Side-chain substitutions in a minibinder against a Roseivirga DUF2147 protein

The starting design is a 63-residue minibinder that rests two helices against a DUF2147 domain-containing protein from Roseivirga. All structures and binding effects described here are computed predictions, not measurements.

Target sequence: MKATFGFGTIFVLSIPNSEIMKAVLTLLFGIIMLLPQEVDKGDVIGNWEGKIEAPGVDLKIVFHITYLNKELGATMDSPSQDAFGLKMDEVKYTEQGLEMTIKQYNGTFKGKAKDGKIIGKWTQGGQTFDLNLTRIKRTGTS

Starting design: SEKEALRRKLEQKLRADLAEYRRLRRERAGAGGEEAAELDRQIGDAFNQIISTIAALRSVDNN

In silico complex, binder last:
């Protein structure tokens, strides 16, 4: 039983330090690549506008995305319906993109932030619509 | 023209759906307690109706 341990010890002693260091660095790099990558929340903080297009009417949508007390939050406006300040129940921004939900409407936005735009979709009641957002102005302190 | 007549009906319905949603939102502003909870449910249903009408309009144009 212990004789194989002696053989294994000899192999460990014969391994050059540079090869052990390479193996450790490769493992550490692999572990780092598996960790969640932080995203820059500035990519999505601010005021964003887009529309769901329909013949005869465009449904304008505005999101106000904030980062306060280490939490992302958002409100949604639908100005054509005189609806303002609809609080989103969940706002997440990860490597998979921005996801915002409002339970009252069973509605979900999912999108990817790139180059000052968020290219996404609105899903509600089994229906999915393109909803692409452009930044309208910087988020203020108000 | 049958297709266009259907589109016009759905556009009129969409305007009505939008108006109903707005009406419920106005009522909600002055409500509290259990009335507010019931209005919040009705507002959700009204918004779902807007979305459904939009989907129907897109279906007419895609056919």

On the binder's first helix, L18, Y21 and R22 gather around target loop residue Q81, and Y21 hydrogen-bonds to target Y105. The second helix lays F47, I51, I54 and A55 across target strands bearing L59, Q124 and F129. Each round substitutes residues in the incumbent, the best binder so far.

Round 1 makes S52A/R58Q in the second helix, where S52 has no steady partner and R58 lies against target F129. The predicted interface is likely worse than the incumbent's. No reliable pose emerges. Shortening the arginine may cost packing against the aromatic ring, but the two effects cannot be separated.

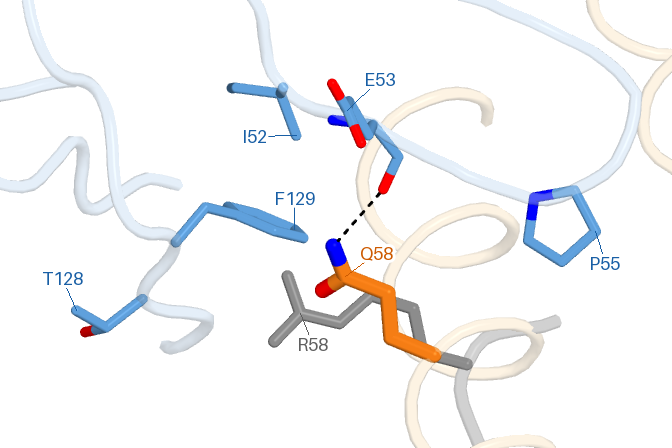
R58Q near target E53, P55 and F129, with the old side chain gray, the new one orange and target residues blue. Throughout, dashed lines are the polar contacts of just the one model drawn; the text counts only contacts that most of the models share.

Round 2 tries I50F/I54Y on the same helix. I50 grazes target L59, while I54 sits among target A54, L59 and F129. The pair makes predicted binding weaker. The binder's placement becomes uncertain, perhaps because one or both rings are too bulky.

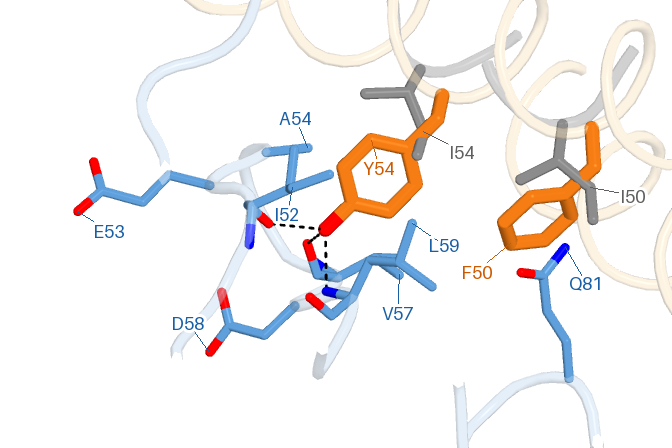
I50F and I54Y near target A54, V57, L59 and Q81.

Round 3 introduces E11L at a first-helix glutamate that brushes target P55. In the model, the binder is about as sticky as before, and the incumbent stays. The leucine only skims target P55, G56 and V57, probably burying too little surface to matter.

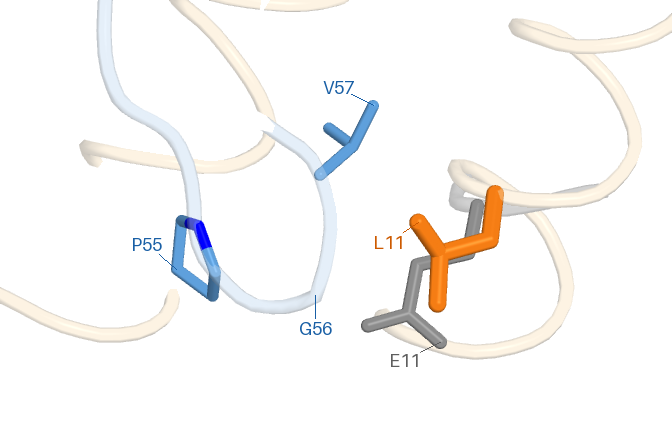
E11L beside target P55, G56 and V57.

Round 4, R22T, replaces an arginine that hydrogen-bonds to the backbone of target S80 and leans on target Q81. The computed consequence is weakened binding. No dependable pose is found; threonine is presumably too short to reach that backbone.

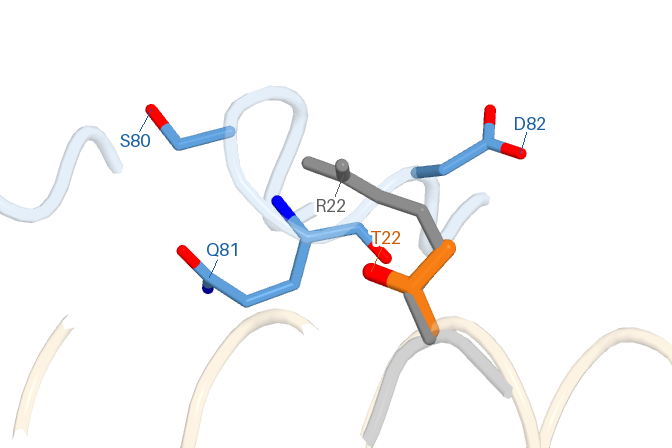
R22T, overlaid on the earlier design's pose, with target S80, Q81 and D82.

Round 5 makes L57D late in the second helix, where the leucine rests on target P55. If tested, it is expected to come out behind the incumbent. Its contacts cannot be assigned, but a carboxylate is plausibly a poor partner for proline's nonpolar ring.

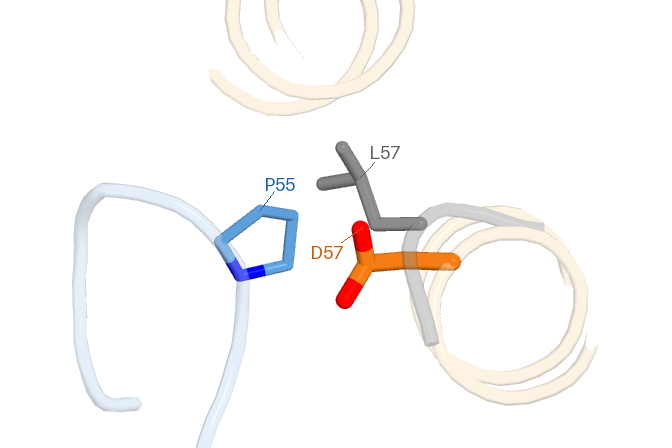
L57D beside target P55.

Round 6 tries L57I at the same contact with target P55. With it, the binder is predicted to underperform the incumbent. The pose is again uncertain. Since isoleucine is also nonpolar, leucine's shape or greater helix propensity may be what counts.

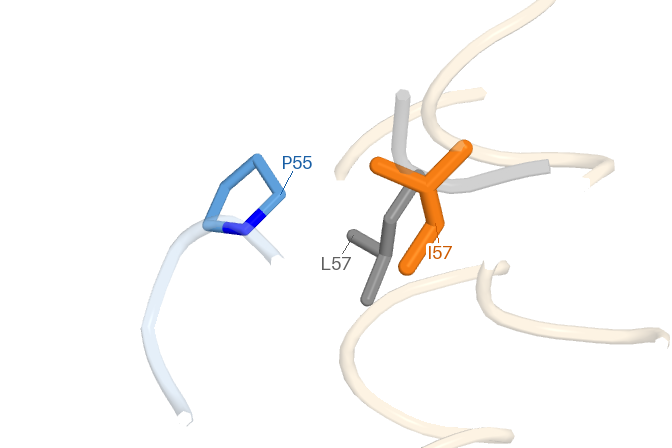
L57I beside target P55.

Round 7 makes I43T/I51M in the second helix. I43 lies against target Y105, and I51 against target Q124, Q127 and F129. The modelled interface is likely better than the incumbent's, and both substitutions are carried forward. T43 only grazes target Q104 and Y105, while M51 meets target I52, Q124 and F129. Flexible methionine may fit the strands better, though neither change is tested alone.

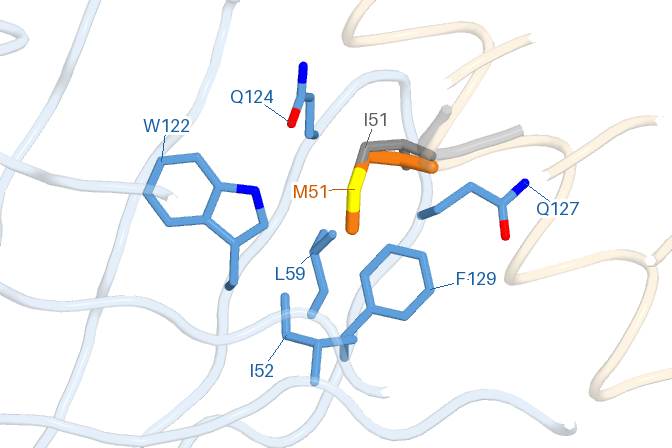
I51M among target I52, L59, Q124 and F129.

Round 8 combines E11L/S59R. E11 skims target P55 and G56, and S59, on the second helix, has no lasting contact. The pair makes predicted binding stronger and joins the incumbent. The contacts are essentially unchanged and do not explain the gain. E11L was neutral alone, which hints at S59R, but that was in an earlier background.

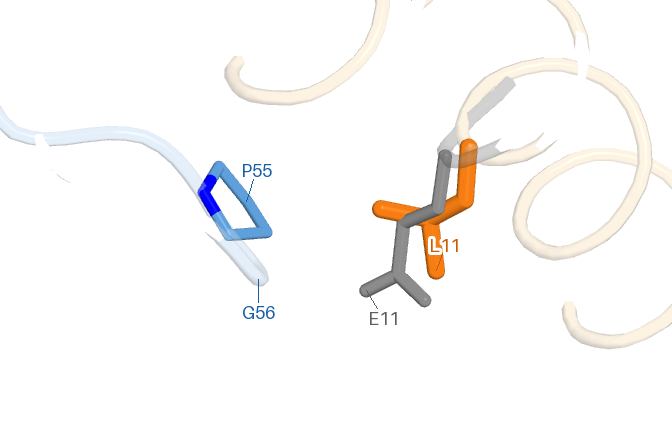
E11L beside target P55 and G56.

Round 9, Y21F, alters a tyrosine that nestles against target Q81, A83 and Y105 and hydrogen-bonds to the last. In the model, this renders the binder less sticky. Phenylalanine keeps the packing but cannot form the bond, suggesting that the hydroxyl matters.

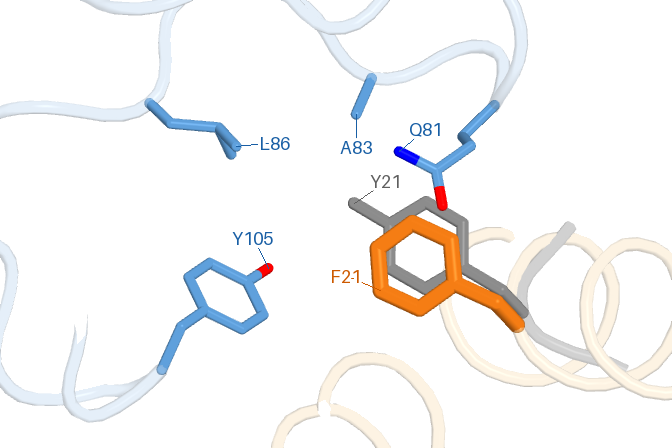
Y21F among target Q81, A83, L86 and Y105.

Round 10 makes R7K/A55S. R7, on the first helix, brushes target P55, and A55 sits against target Q127 and F129. The predicted consequence is weakened binding. K7 settles onto target P55, and S55 keeps its packing while adding a hydrogen bond to target Q127. Binder R58 also gains target A54 as binder L57 leaves target P55. The new bond may not repay desolvating a hydroxyl, although serine's effect is not isolated.

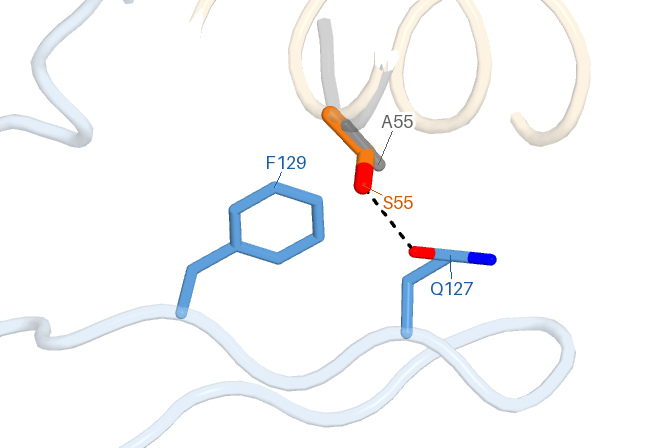
A55S beside target Q127 and F129.

Round 11 tries I54L, where the isoleucine contacts target A54 and F129. If tested, it is expected to fall far behind the incumbent. Leucine keeps target F129 but trades target A54 for L59, and binder L57 and R58 shift as in round 10. The site appears sensitive to where the side chain branches, though the contacts hardly explain so large a loss.

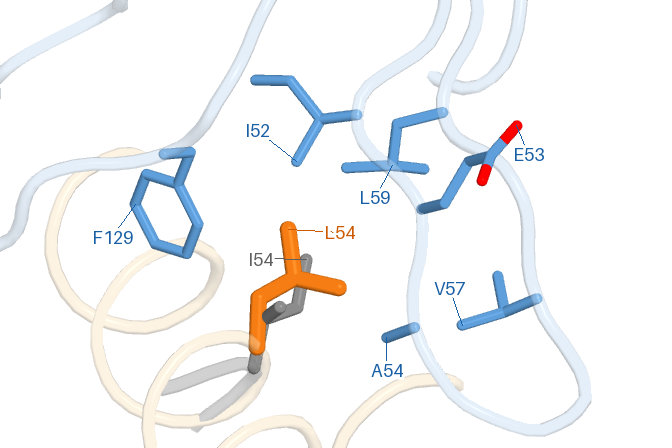
I54L among target A54, L59 and F129.

Round 12 makes R22W/N48I. In the incumbent, R22 touches and hydrogen-bonds to target Q81, and N48, on the second helix, does likewise with target Q124. With this pair, the binder is predicted to underperform by a wide margin. No trustworthy pose results. Losing polar anchors on both helices is a plausible cause, with each one's share unknown.

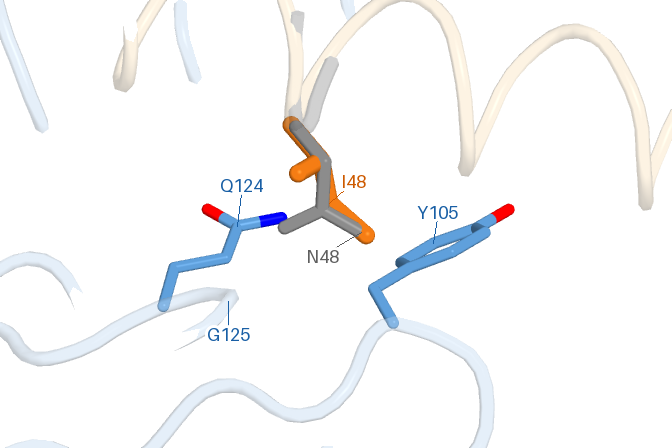
N48I near target Y105, Q124 and G125.

Round 13, R22M, changes only the arginine bonded to target Q81. The predicted interface is likely far worse than the incumbent's. The binder cannot be placed reliably. Methionine is long but lacks arginine's charge and hydrogen-bond donors, so, taken with threonine, it suggests a need for both reach and a polar tip.

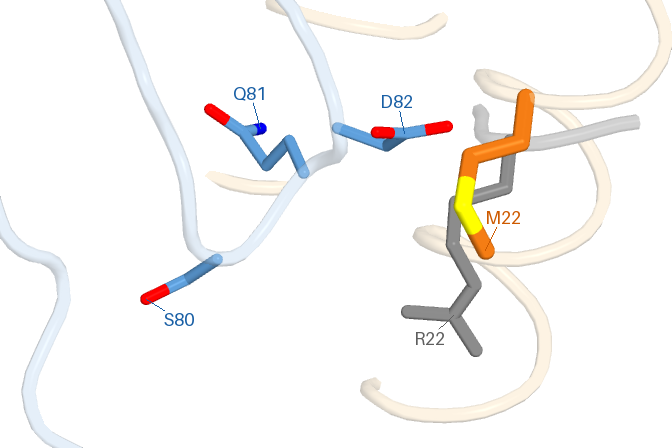
R22M near target S80, Q81 and D82.

Round 14 makes D40N/I54V in the second helix. D40 hydrogen-bonds through its backbone to target Q104, and I54 contacts target A54 and F129. The pair makes computed binding weaker. N40 keeps the backbone bond, while V54 retains only target F129. Binder L11 gains target G56, and binder L57 and R58 shift as before. The smaller valine may leave its site underfilled.

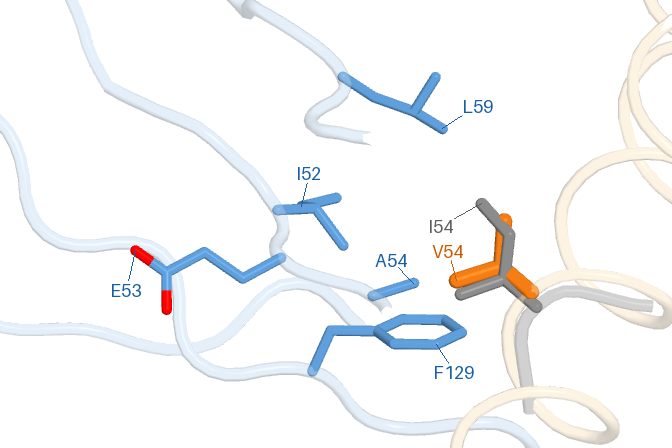
I54V, from D40N/I54V, near target A54, L59 and F129.

Round 15 isolates I54V at that contact with target A54 and F129. In the model, it renders the binder less sticky. Valine now rests on target L59 instead, the shifts elsewhere in round 14 recur, and binder F47 gains target Q81. Trimming this side chain thus seems sufficient to cause a loss in this background.

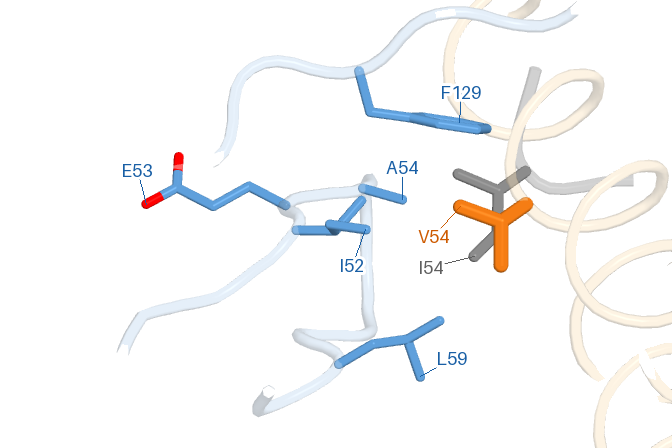
I54V alone near target I52, A54, L59 and F129.

Round 16 introduces L18Q, where the leucine lies against target Q81. The predicted consequence is greatly strengthened binding, and the variant becomes the incumbent. Glutamine keeps the packing and adds a hydrogen bond to target Q81, probably satisfying an amide that leucine could only cover. Binder L11, F47 and R58 gain target G56, S78 and A54, respectively, while binder I54 leaves target A54 and binder L57 leaves target P55. Losing those contacts therefore need not be harmful.

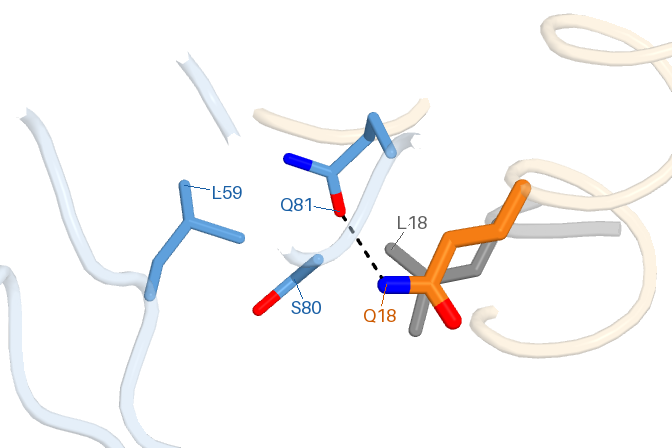
L18Q near target L59, S80 and Q81.

Round 17 makes I50D, at an isoleucine that now also lies against target Q81. If tested, it is expected to come out far behind the incumbent. D50 hydrogen-bonds to target Q81, and binder Q18 loses its own bond. The aspartate may compete for the amide while partly burying a charge.

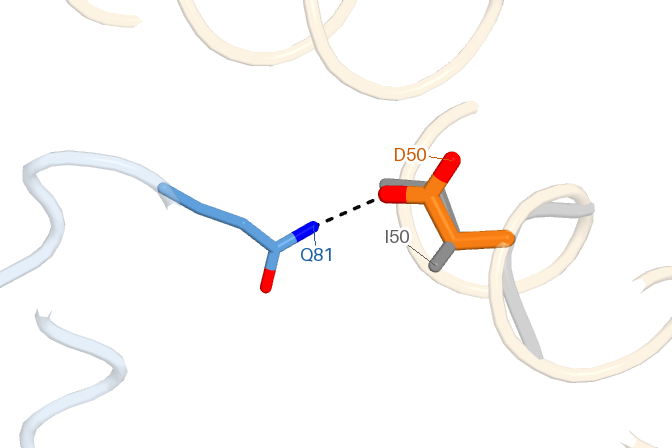
I50D beside target Q81.

Round 18 combines R7K/I54V, with R7 now resting on target P55 and I54 on target L59. With both included, the binder is predicted to track the incumbent closely, and neither is kept. K7 preserves its contact, and V54 touches target L59 and F129. Valine may be better tolerated after L18Q, or lysine may offset its cost.

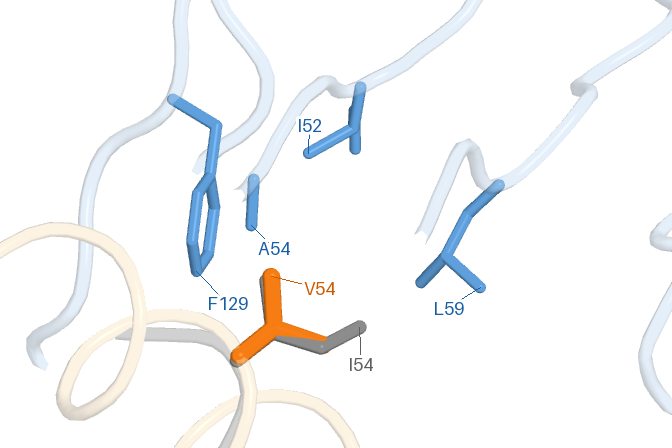
I54V, from R7K/I54V, among target I52, A54, L59 and F129.

Round 19 makes R25D/M51E. R25, on the first helix, leans on target A83, and M51 covers target L59, Q124 and F129. The predicted interface is likely far worse than the incumbent's. No credible pose remains. Glutamate would bring charge to a largely nonpolar patch, and aspartate would face a loop carrying target D82; either could be responsible.

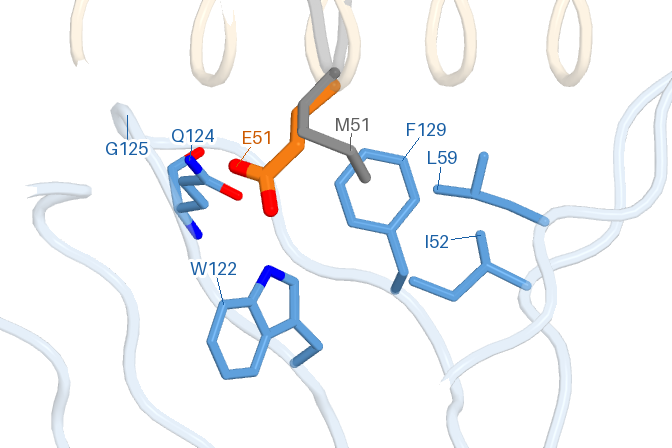
M51E, overlaid on the earlier design's pose, with target I52, L59, Q124 and F129.

The best design overall is that of round 16, which carries E11L/L18Q/I43T/I51M/S59R and is predicted to bind far better than the start, in a confidently modelled pose.

Final design: SEKEALRRKLLQKLRADQAEYRRLRRERAGAGGEEAAELDRQTGDAFNQIMSTIAALRRVDNN

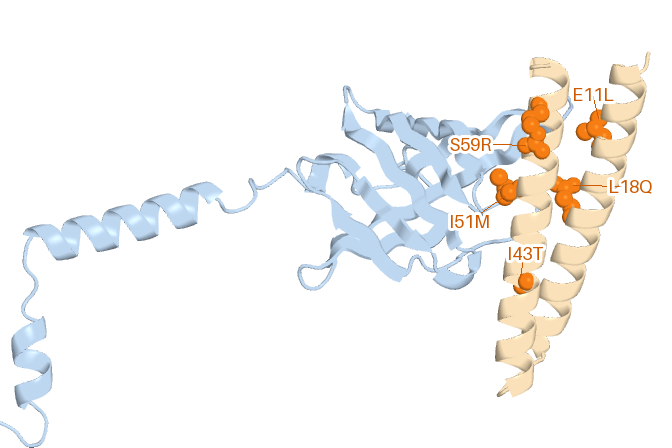
The final complex, with the target pale blue, the binder pale orange and side chains that differ from the start as orange spheres.

The predictions favor a binder that offers hydrogen bonds around target S80, Q81 and Y105. They prefer glutamine at binder position 18 for target Q81, tyrosine at 21 for target Y105, and arginine at 22 for the loop at target S80 and Q81. Binder I50 does better as a nonpolar neighbour of this network than as an acidic competitor. Binder N48 adds a bond to target Q124, although its contribution is never isolated.

Over the strands bearing target L59 and F129, the predictions favor closely fitted nonpolar side chains: isoleucine at binder position 54 and, on evidence from paired substitutions, methionine at 51 and alanine at 55. The untested binder F47 packs alongside, and binder L57 and R58 are best retained. The models discourage acidic residues at binder positions 50 and 57, and at 25 and 51 together, as well as paired aromatics at 50 and 54 and the removal of hydrogen-bonding groups at 21 or 22. Even an exchange between leucine and isoleucine at 54 or 57 is predicted to cost binding.